Swapping residues in a nanobody against a helix-turn-helix regulator

The target is a helix-turn-helix transcriptional regulator from Bacillota.

Target sequence: MGKREHIYEIIAENIRKERRRLGITQAELAERADVSLDTIKSVENGRRAMSLDTYLNIVHALESSPRFDEPAAPRKTH

Starting nanobody, numbered sequentially along the chain: EVQLLESGGGLVQPGGSLRLSCAASGRTFRIVGMAWFRQAPGKERELVSEISRILGITYADSVKGRFTISRDNSKNTLYLQMNSLKPEDTAVYYCNARARYGRGLYDYWGQGTLVTVSS

Backbone model:
Amino acid sequence: MGKREHIYEIIAENIRKERRRLGITQAELAERADVSLDTIKSVENGRRAMSLDTYLNIVHALESSPRFDEPAAPRKTH
Amino acid sequence: EVQLLESGGGLVQPGGSLRLSCAASGRTFRIVGMAWFRQAPGKERELVSEISRILGITYADSVKGRFTISRDNSKNTLYLQMNSLKPEDTAVYYCNARARYGRGLYDYWGQGTLVTVSS
């Protein structure tokens, strides 16, 4: 019986929180990261390791968002 | 633009240690993540370790427990401490930085530093 790495649960939480902060769905993230929706669901579950390339594709998609640097709380400015 | 300059490579025996450095200059305040990659002869370039807001500090399985990545933000320098080196660690090691300009994300690469681990 294998043991689950704690780091993958931490990574999963960070990805999920950032995706939700950016206001995009798992399907939208999958499309932007060029991975399957099942891959995003597995990553955000955090119960098994994915390849480091998979994590990088997802992170790069999040970092590329126009809203990546915006504060957590919404602000409207004219 | 970000410019990256690696140093610290060389020839060591198995079990030895090396410390790689990557000095970043230019618009370094735009950097959102930095990483070390390596490319062995006849192989594809592969990620060794990354430090970023989202991933924190991560390592390839093959180097966990032996390599340590760190970043000195005051000097804009990325480090890779490489302990317990093995012949399979022989490669050119590249520094990578991802930086945002406007709404774009860009990769920047150093020219690489050679690490040779040989008996």

All structures and binding effects here are computed, not measured.

The first round swaps the binder's Arg98 to Leu and Leu105 to Tyr in CDR3. Both old residues touch target His60 and Glu63, with Arg98 forming a salt bridge to the latter. Is this likely to hurt the interaction? Yes, it is predicted to. No reliable pose emerges. Losing the charge pair may matter, but the swaps cannot be judged separately.

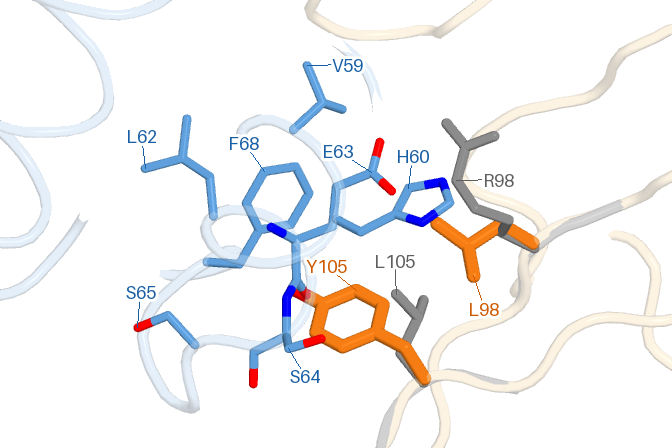
Arg98 to Leu and Leu105 to Tyr overlaid on the earlier pose, with old side chains gray, new ones orange and target residues, including His60 and Glu63, blue. In every panel, a dashed line is a polar contact in that particular model; a bond that most other predictions lack is treated as absent in the text.

Next, Arg98 to Leu comes with Arg100 to Tyr. Binder Arg100 hydrogen-bonds to the target backbone at Glu63 and Ser65 and rests against Phe68. Is this variant the better binder? No, it is predicted to be worse. Its placement is uncertain, though removing two positive charges plausibly suits this acidic stretch poorly.

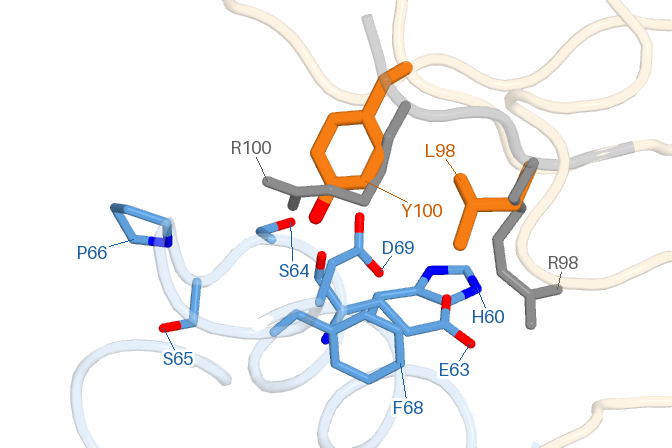
Arg98 to Leu and Arg100 to Tyr overlaid on the earlier pose, near target Glu63, Ser65 and Phe68.

Now Arg103 goes to Ser and Asp107 to Phe, both in CDR3. Arg103 lies against target Pro66, while Asp107 has no steady partner. Does the variant lose affinity? No, it makes a large predicted gain and becomes the running best. Ser103 only grazes target Ser64, but Phe107 settles onto the target helix at Leu56, Val59 and His60. Covering that largely greasy patch with a ring is a likely benefit, though either swap could contribute. Elsewhere, binder Arg30 gains a salt bridge to target Asp69.

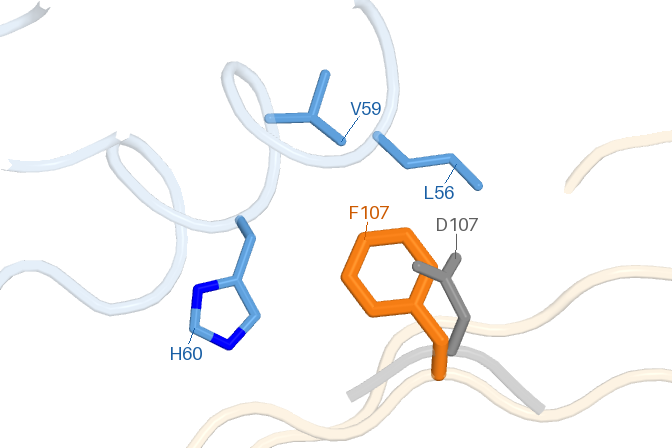
Asp107 to Phe beside target Leu56, Val59 and His60, with the old binder overlaid on the new pose.

In CDR2, Ile54 touches target Asn14, Glu18, Leu62 and Glu63. Does Ile54 to Leu make a weaker or stronger partner? Stronger, the prediction suggests, and the swap is kept. Leu54 retains only the Glu18 contact, so its own packing does not explain the gain. Relief of repulsion might, since binder Glu50 no longer sits close to target Glu63, nor binder Arg53 to target Arg21.

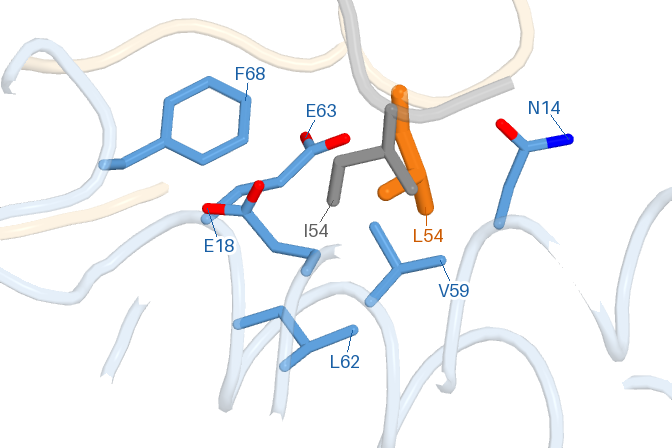
Ile54 to Leu among target Asn14, Glu18, Leu62 and Glu63.

The next round pairs Glu50 to Arg with Arg100 to Lys. Glu50, in CDR2, hydrogen-bonds to target Tyr55, and Arg100 to the target backbone from Glu63 to Ser65. Does this outperform the running best? No, its computed binding is far worse. Without a dependable pose, the contacts offer no explanation.

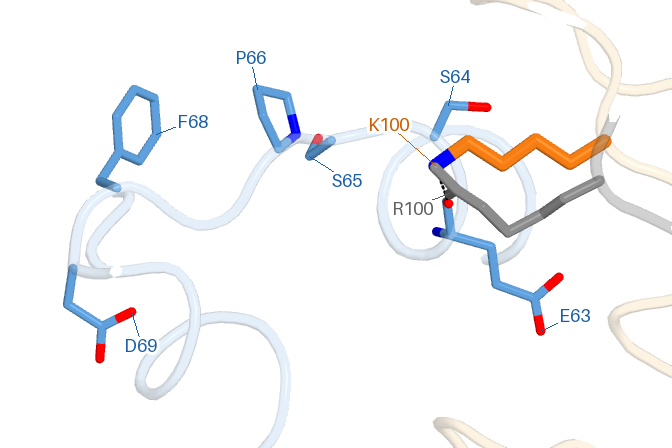
Arg100 to Lys near target Glu63, Ser64 and Ser65.

Glu50 to Leu with Arg100 to Lys replaces the same two hydrogen-bonding residues. Is that a gain, a loss or neutral? A large predicted loss. Leu50 touches target Ile11 and cannot hydrogen-bond to Tyr55. Lys100 keeps the backbone bond to target Glu63 and pairs with Asp69. The missing hydrogen bonds may be the cost.

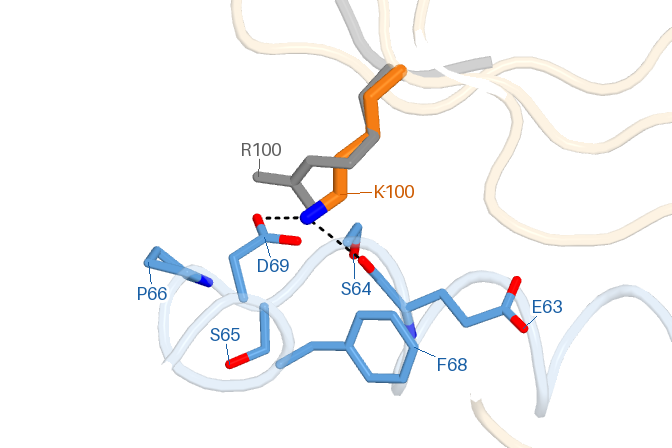
Arg100 to Lys beside target Glu63, Ser64 and Asp69.

Binder Arg53 leans on target Phe68 and forms a salt bridge with Asp69, while binder Arg98 touches target Val59 and pairs with Glu63. Are Arg53 to Tyr and Arg98 to Asn likely to hurt? Yes, badly, according to the prediction. The variant has no convincing pose, perhaps because neither neutral replacement can form a salt bridge.

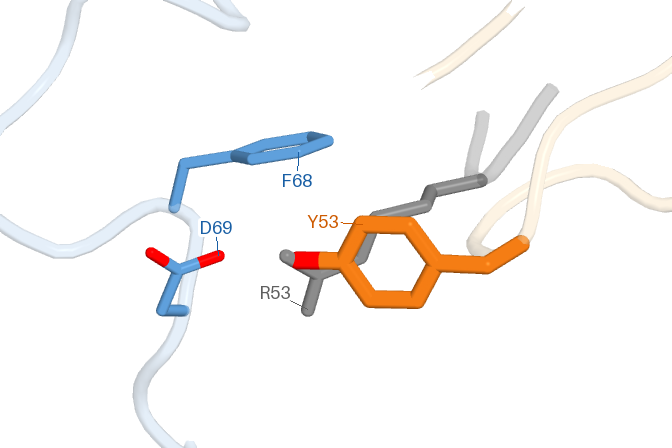
Arg53 to Tyr overlaid on the earlier pose, beside target Phe68 and Asp69.

Arg53 to Lys alone changes that same neighbor of target Phe68 and Asp69. Is it predicted to be the better binder? No, it is comparable, and Arg53 stays. Lysine keeps both contacts and hydrogen-bonds to the Phe68 backbone, suggesting that either long, positive side chain serves here.

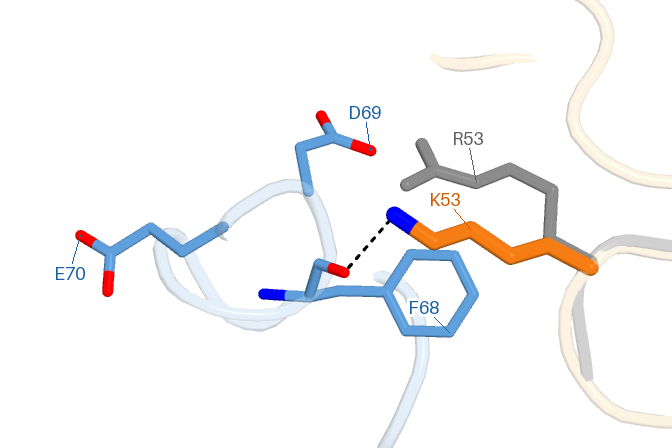
Arg53 to Lys near target Phe68, Asp69 and Glu70.

Binder Leu105 sits against target His60, Glu63 and Ser64, with a backbone hydrogen bond to His60. Does Leu105 to Ile lose affinity? Yes, predicted affinity falls. Isoleucine keeps those neighbors, but the hydrogen bond goes, as does the bridge from binder Arg30 to target Asp69. Branching closer to the backbone may constrain the loop.

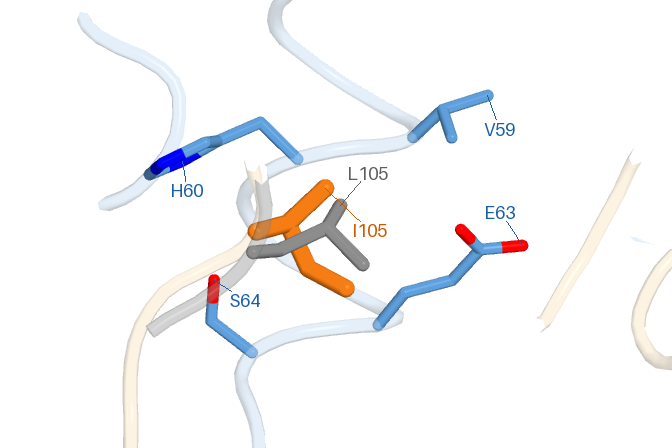
Leu105 to Ile against target His60, Glu63 and Ser64.

Tyr59, in CDR2, only brushes target Ile7. Is the Tyr59 to Leu variant a weaker or stronger partner? Apparently neither, as modelled, so Tyr59 stays. Leucine makes the same glancing contact, which probably contributes little.

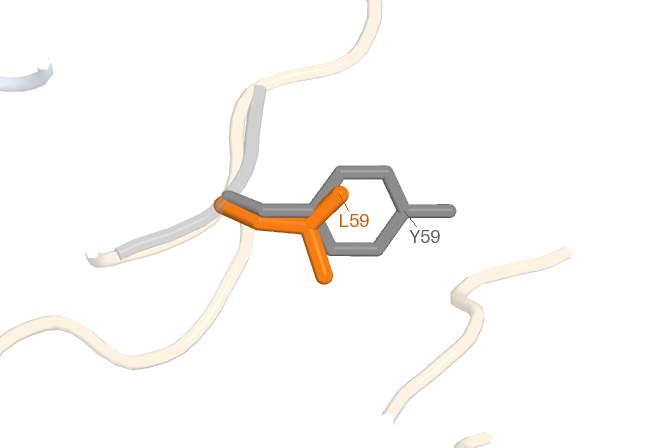
Tyr59 to Leu, with no target residue near enough to draw.

Leu105 to Phe returns to the position facing target His60, Glu63 and Ser64. Does it outperform the running best? No, they are predicted to perform alike, and leucine stays. The ring meets the same residues, so there seems to be room for bulk. It also lacks the backbone bond to His60, making that bond a poor explanation for the isoleucine result.

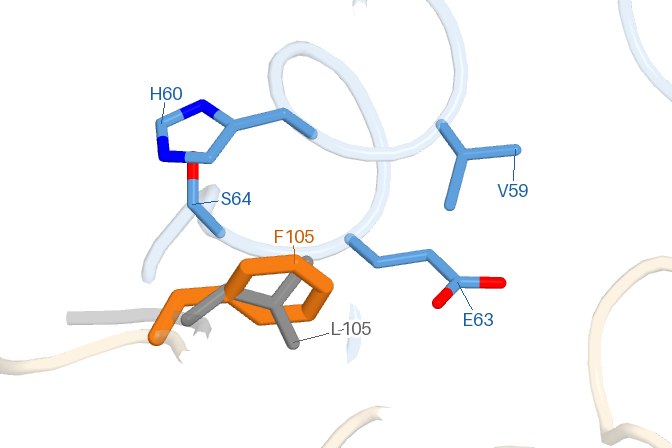
Leu105 to Phe against target His60, Glu63 and Ser64.

Against that same patch, is Leu105 to Pro a gain, a loss or neutral? A predicted loss. Proline keeps the packing partners but, like isoleucine, loses both the backbone bond and the bridge from binder Arg30 to target Asp69. Both residues restrict backbone shape, which may be what this loop tolerates poorly.

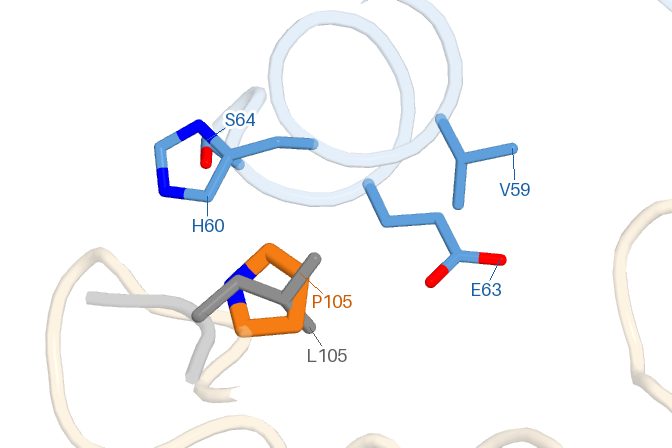
Leu105 to Pro against target His60, Glu63 and Ser64.

Binder Leu55, in CDR2, touches target Ile11 and Asn14. Is Leu55 to Phe likely to hurt the interaction? No, it is expected to help, and it joins the running best. Phe55 keeps both partners and reaches target Ile15, Tyr55 and Val59, while binder Leu54 picks up target Glu63 and Phe68. The larger ring probably fills a hydrophobic space between helices more completely.

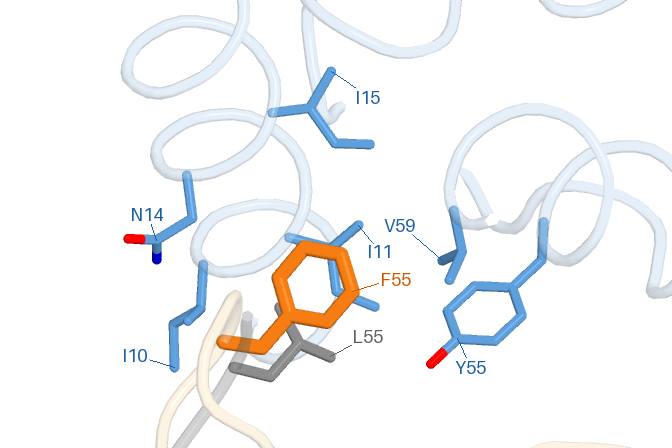
Leu55 to Phe among target Ile11, Asn14, Ile15, Tyr55 and Val59.

Arg53 to Lys comes up again in this new background, where the arginine touches target Phe68, bonds to its backbone and pairs with Asp69. Is the variant the better binder here? No, it is predicted to be comparable and is not kept. Lysine holds Phe68 but loses the salt bridge, suggesting that this particular bridge is dispensable.

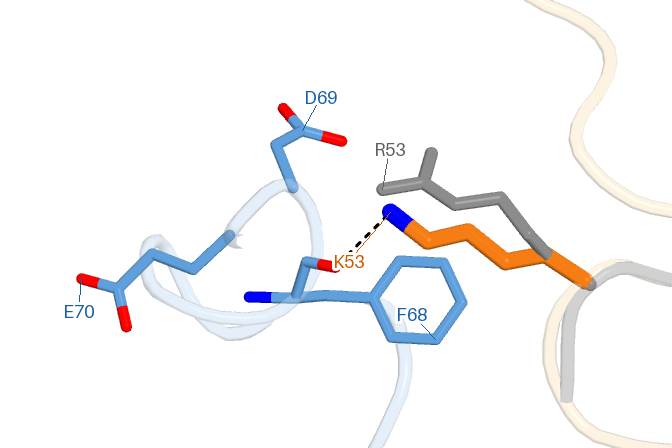
Arg53 to Lys beside target Phe68, Asp69 and Glu70.

Phe107 to Asp restores the starting residue where the ring covers target Leu56, Val59 and His60. Does it lose affinity? Yes, computed affinity drops. Asp107 touches and hydrogen-bonds to His60 but leaves the two hydrophobic residues. This single swap supports the idea that Phe107 supplied at least part of the earlier gain.

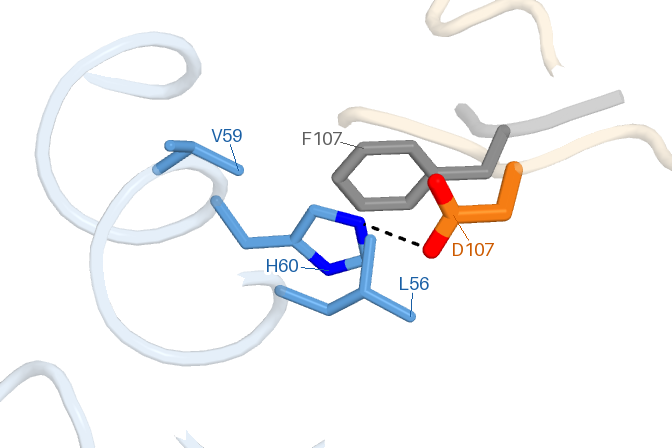
Phe107 to Asp beside target Leu56, Val59 and His60.

Next come Arg100 to Tyr and Phe107 to Leu. Arg100 bonds to the target backbone at Glu63 and Ser65, touches Phe68 and pairs with Asp69, while Phe107 covers its helical patch. Is the variant weaker or stronger? Much weaker, the prediction suggests. Tyr100 loses the Ser65 bond, the Phe68 contact and the salt bridge, and Leu107 reaches only target Leu56. Both may contribute.

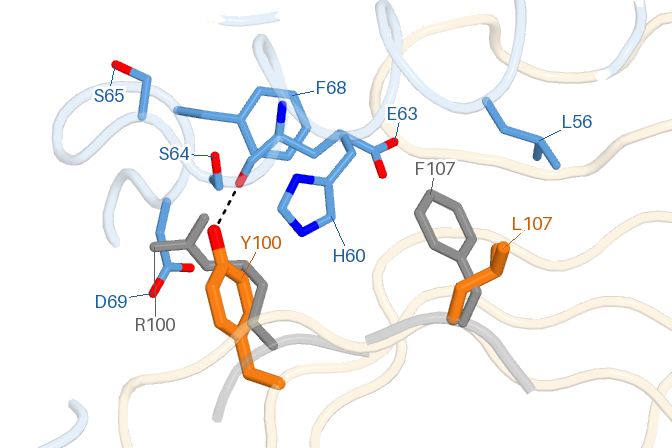
Arg100 to Tyr and Phe107 to Leu near target Leu56, His60, Glu63 and Asp69.

Binder Phe55 lies among target Ile11, Asn14, Ile15, Tyr55 and Val59. Does Phe55 to Glu outperform the running best? No, it is predicted to fall far short. No trustworthy pose results, but burying a charge among mostly nonpolar side chains would probably be costly.

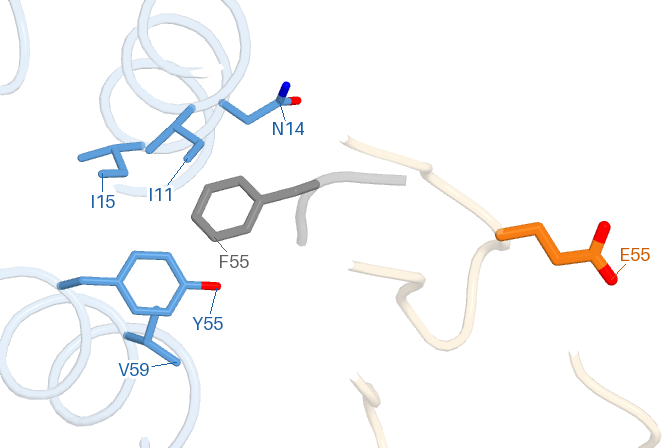
Phe55 to Glu overlaid on the earlier pose, among target Ile11, Ile15, Tyr55 and Val59.

Arg100 to Lys now comes alone, at the position holding the target backbone and Asp69. Gain, loss or neutral? Neutral in the prediction, so Arg100 stays. Lysine preserves the salt bridge and the bonds to target Glu63 and Ser65. That points to the Glu50 swaps as the likelier cause of the earlier paired losses, although the background has since changed.

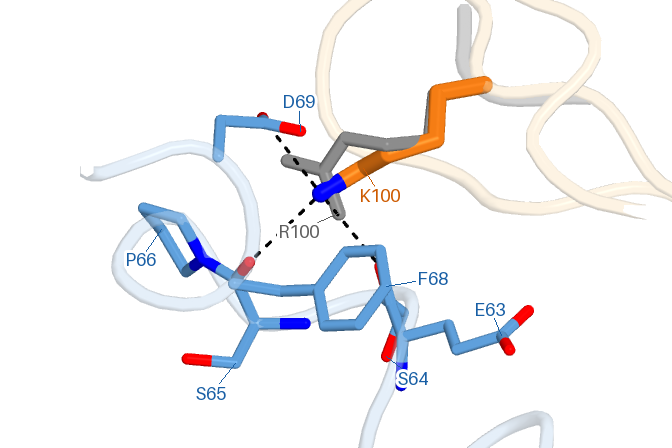
Arg100 to Lys near target Glu63, Ser65 and Asp69.

The best design overall carries Ile54 to Leu, Leu55 to Phe, Arg103 to Ser and Asp107 to Phe. It has a confidently modelled interface and is predicted to bind far better than the start.

Final sequence: EVQLLESGGGLVQPGGSLRLSCAASGRTFRIVGMAWFRQAPGKERELVSEISRLFGITYADSVKGRFTISRDNSKNTLYLQMNSLKPEDTAVYYCNARARYGSGLYFYWGQGTLVTVSS

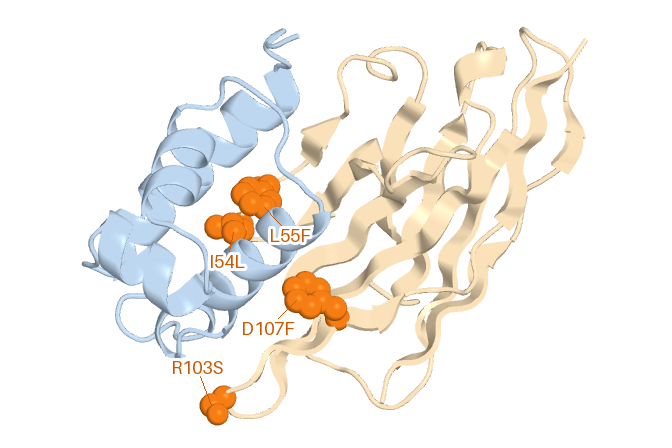
The final complex, with the target pale blue, the binder pale orange and the changed side chains as orange spheres.

Against this target, the predictions favor aromatic rings on two hydrophobic patches: binder Phe55 against target Ile11, Ile15, Tyr55 and Val59, and binder Phe107 against target Leu56, Val59 and His60. They prefer Leu to Ile at binder position 54 and accept Leu or Phe at 105.

Around that core, they favor positive side chains facing target Glu63 through Asp69, with Arg or Lys at binder positions 53 and 100. Binder Arg98 and Glu50, the partners of target Glu63 and Tyr55, also look worth keeping, though neither is swapped alone. The predictions argue against acidic residues at binder positions 55 and 107, against Ile or Pro at 105, and against stripping positive charge from the loops that meet the target's acidic stretch.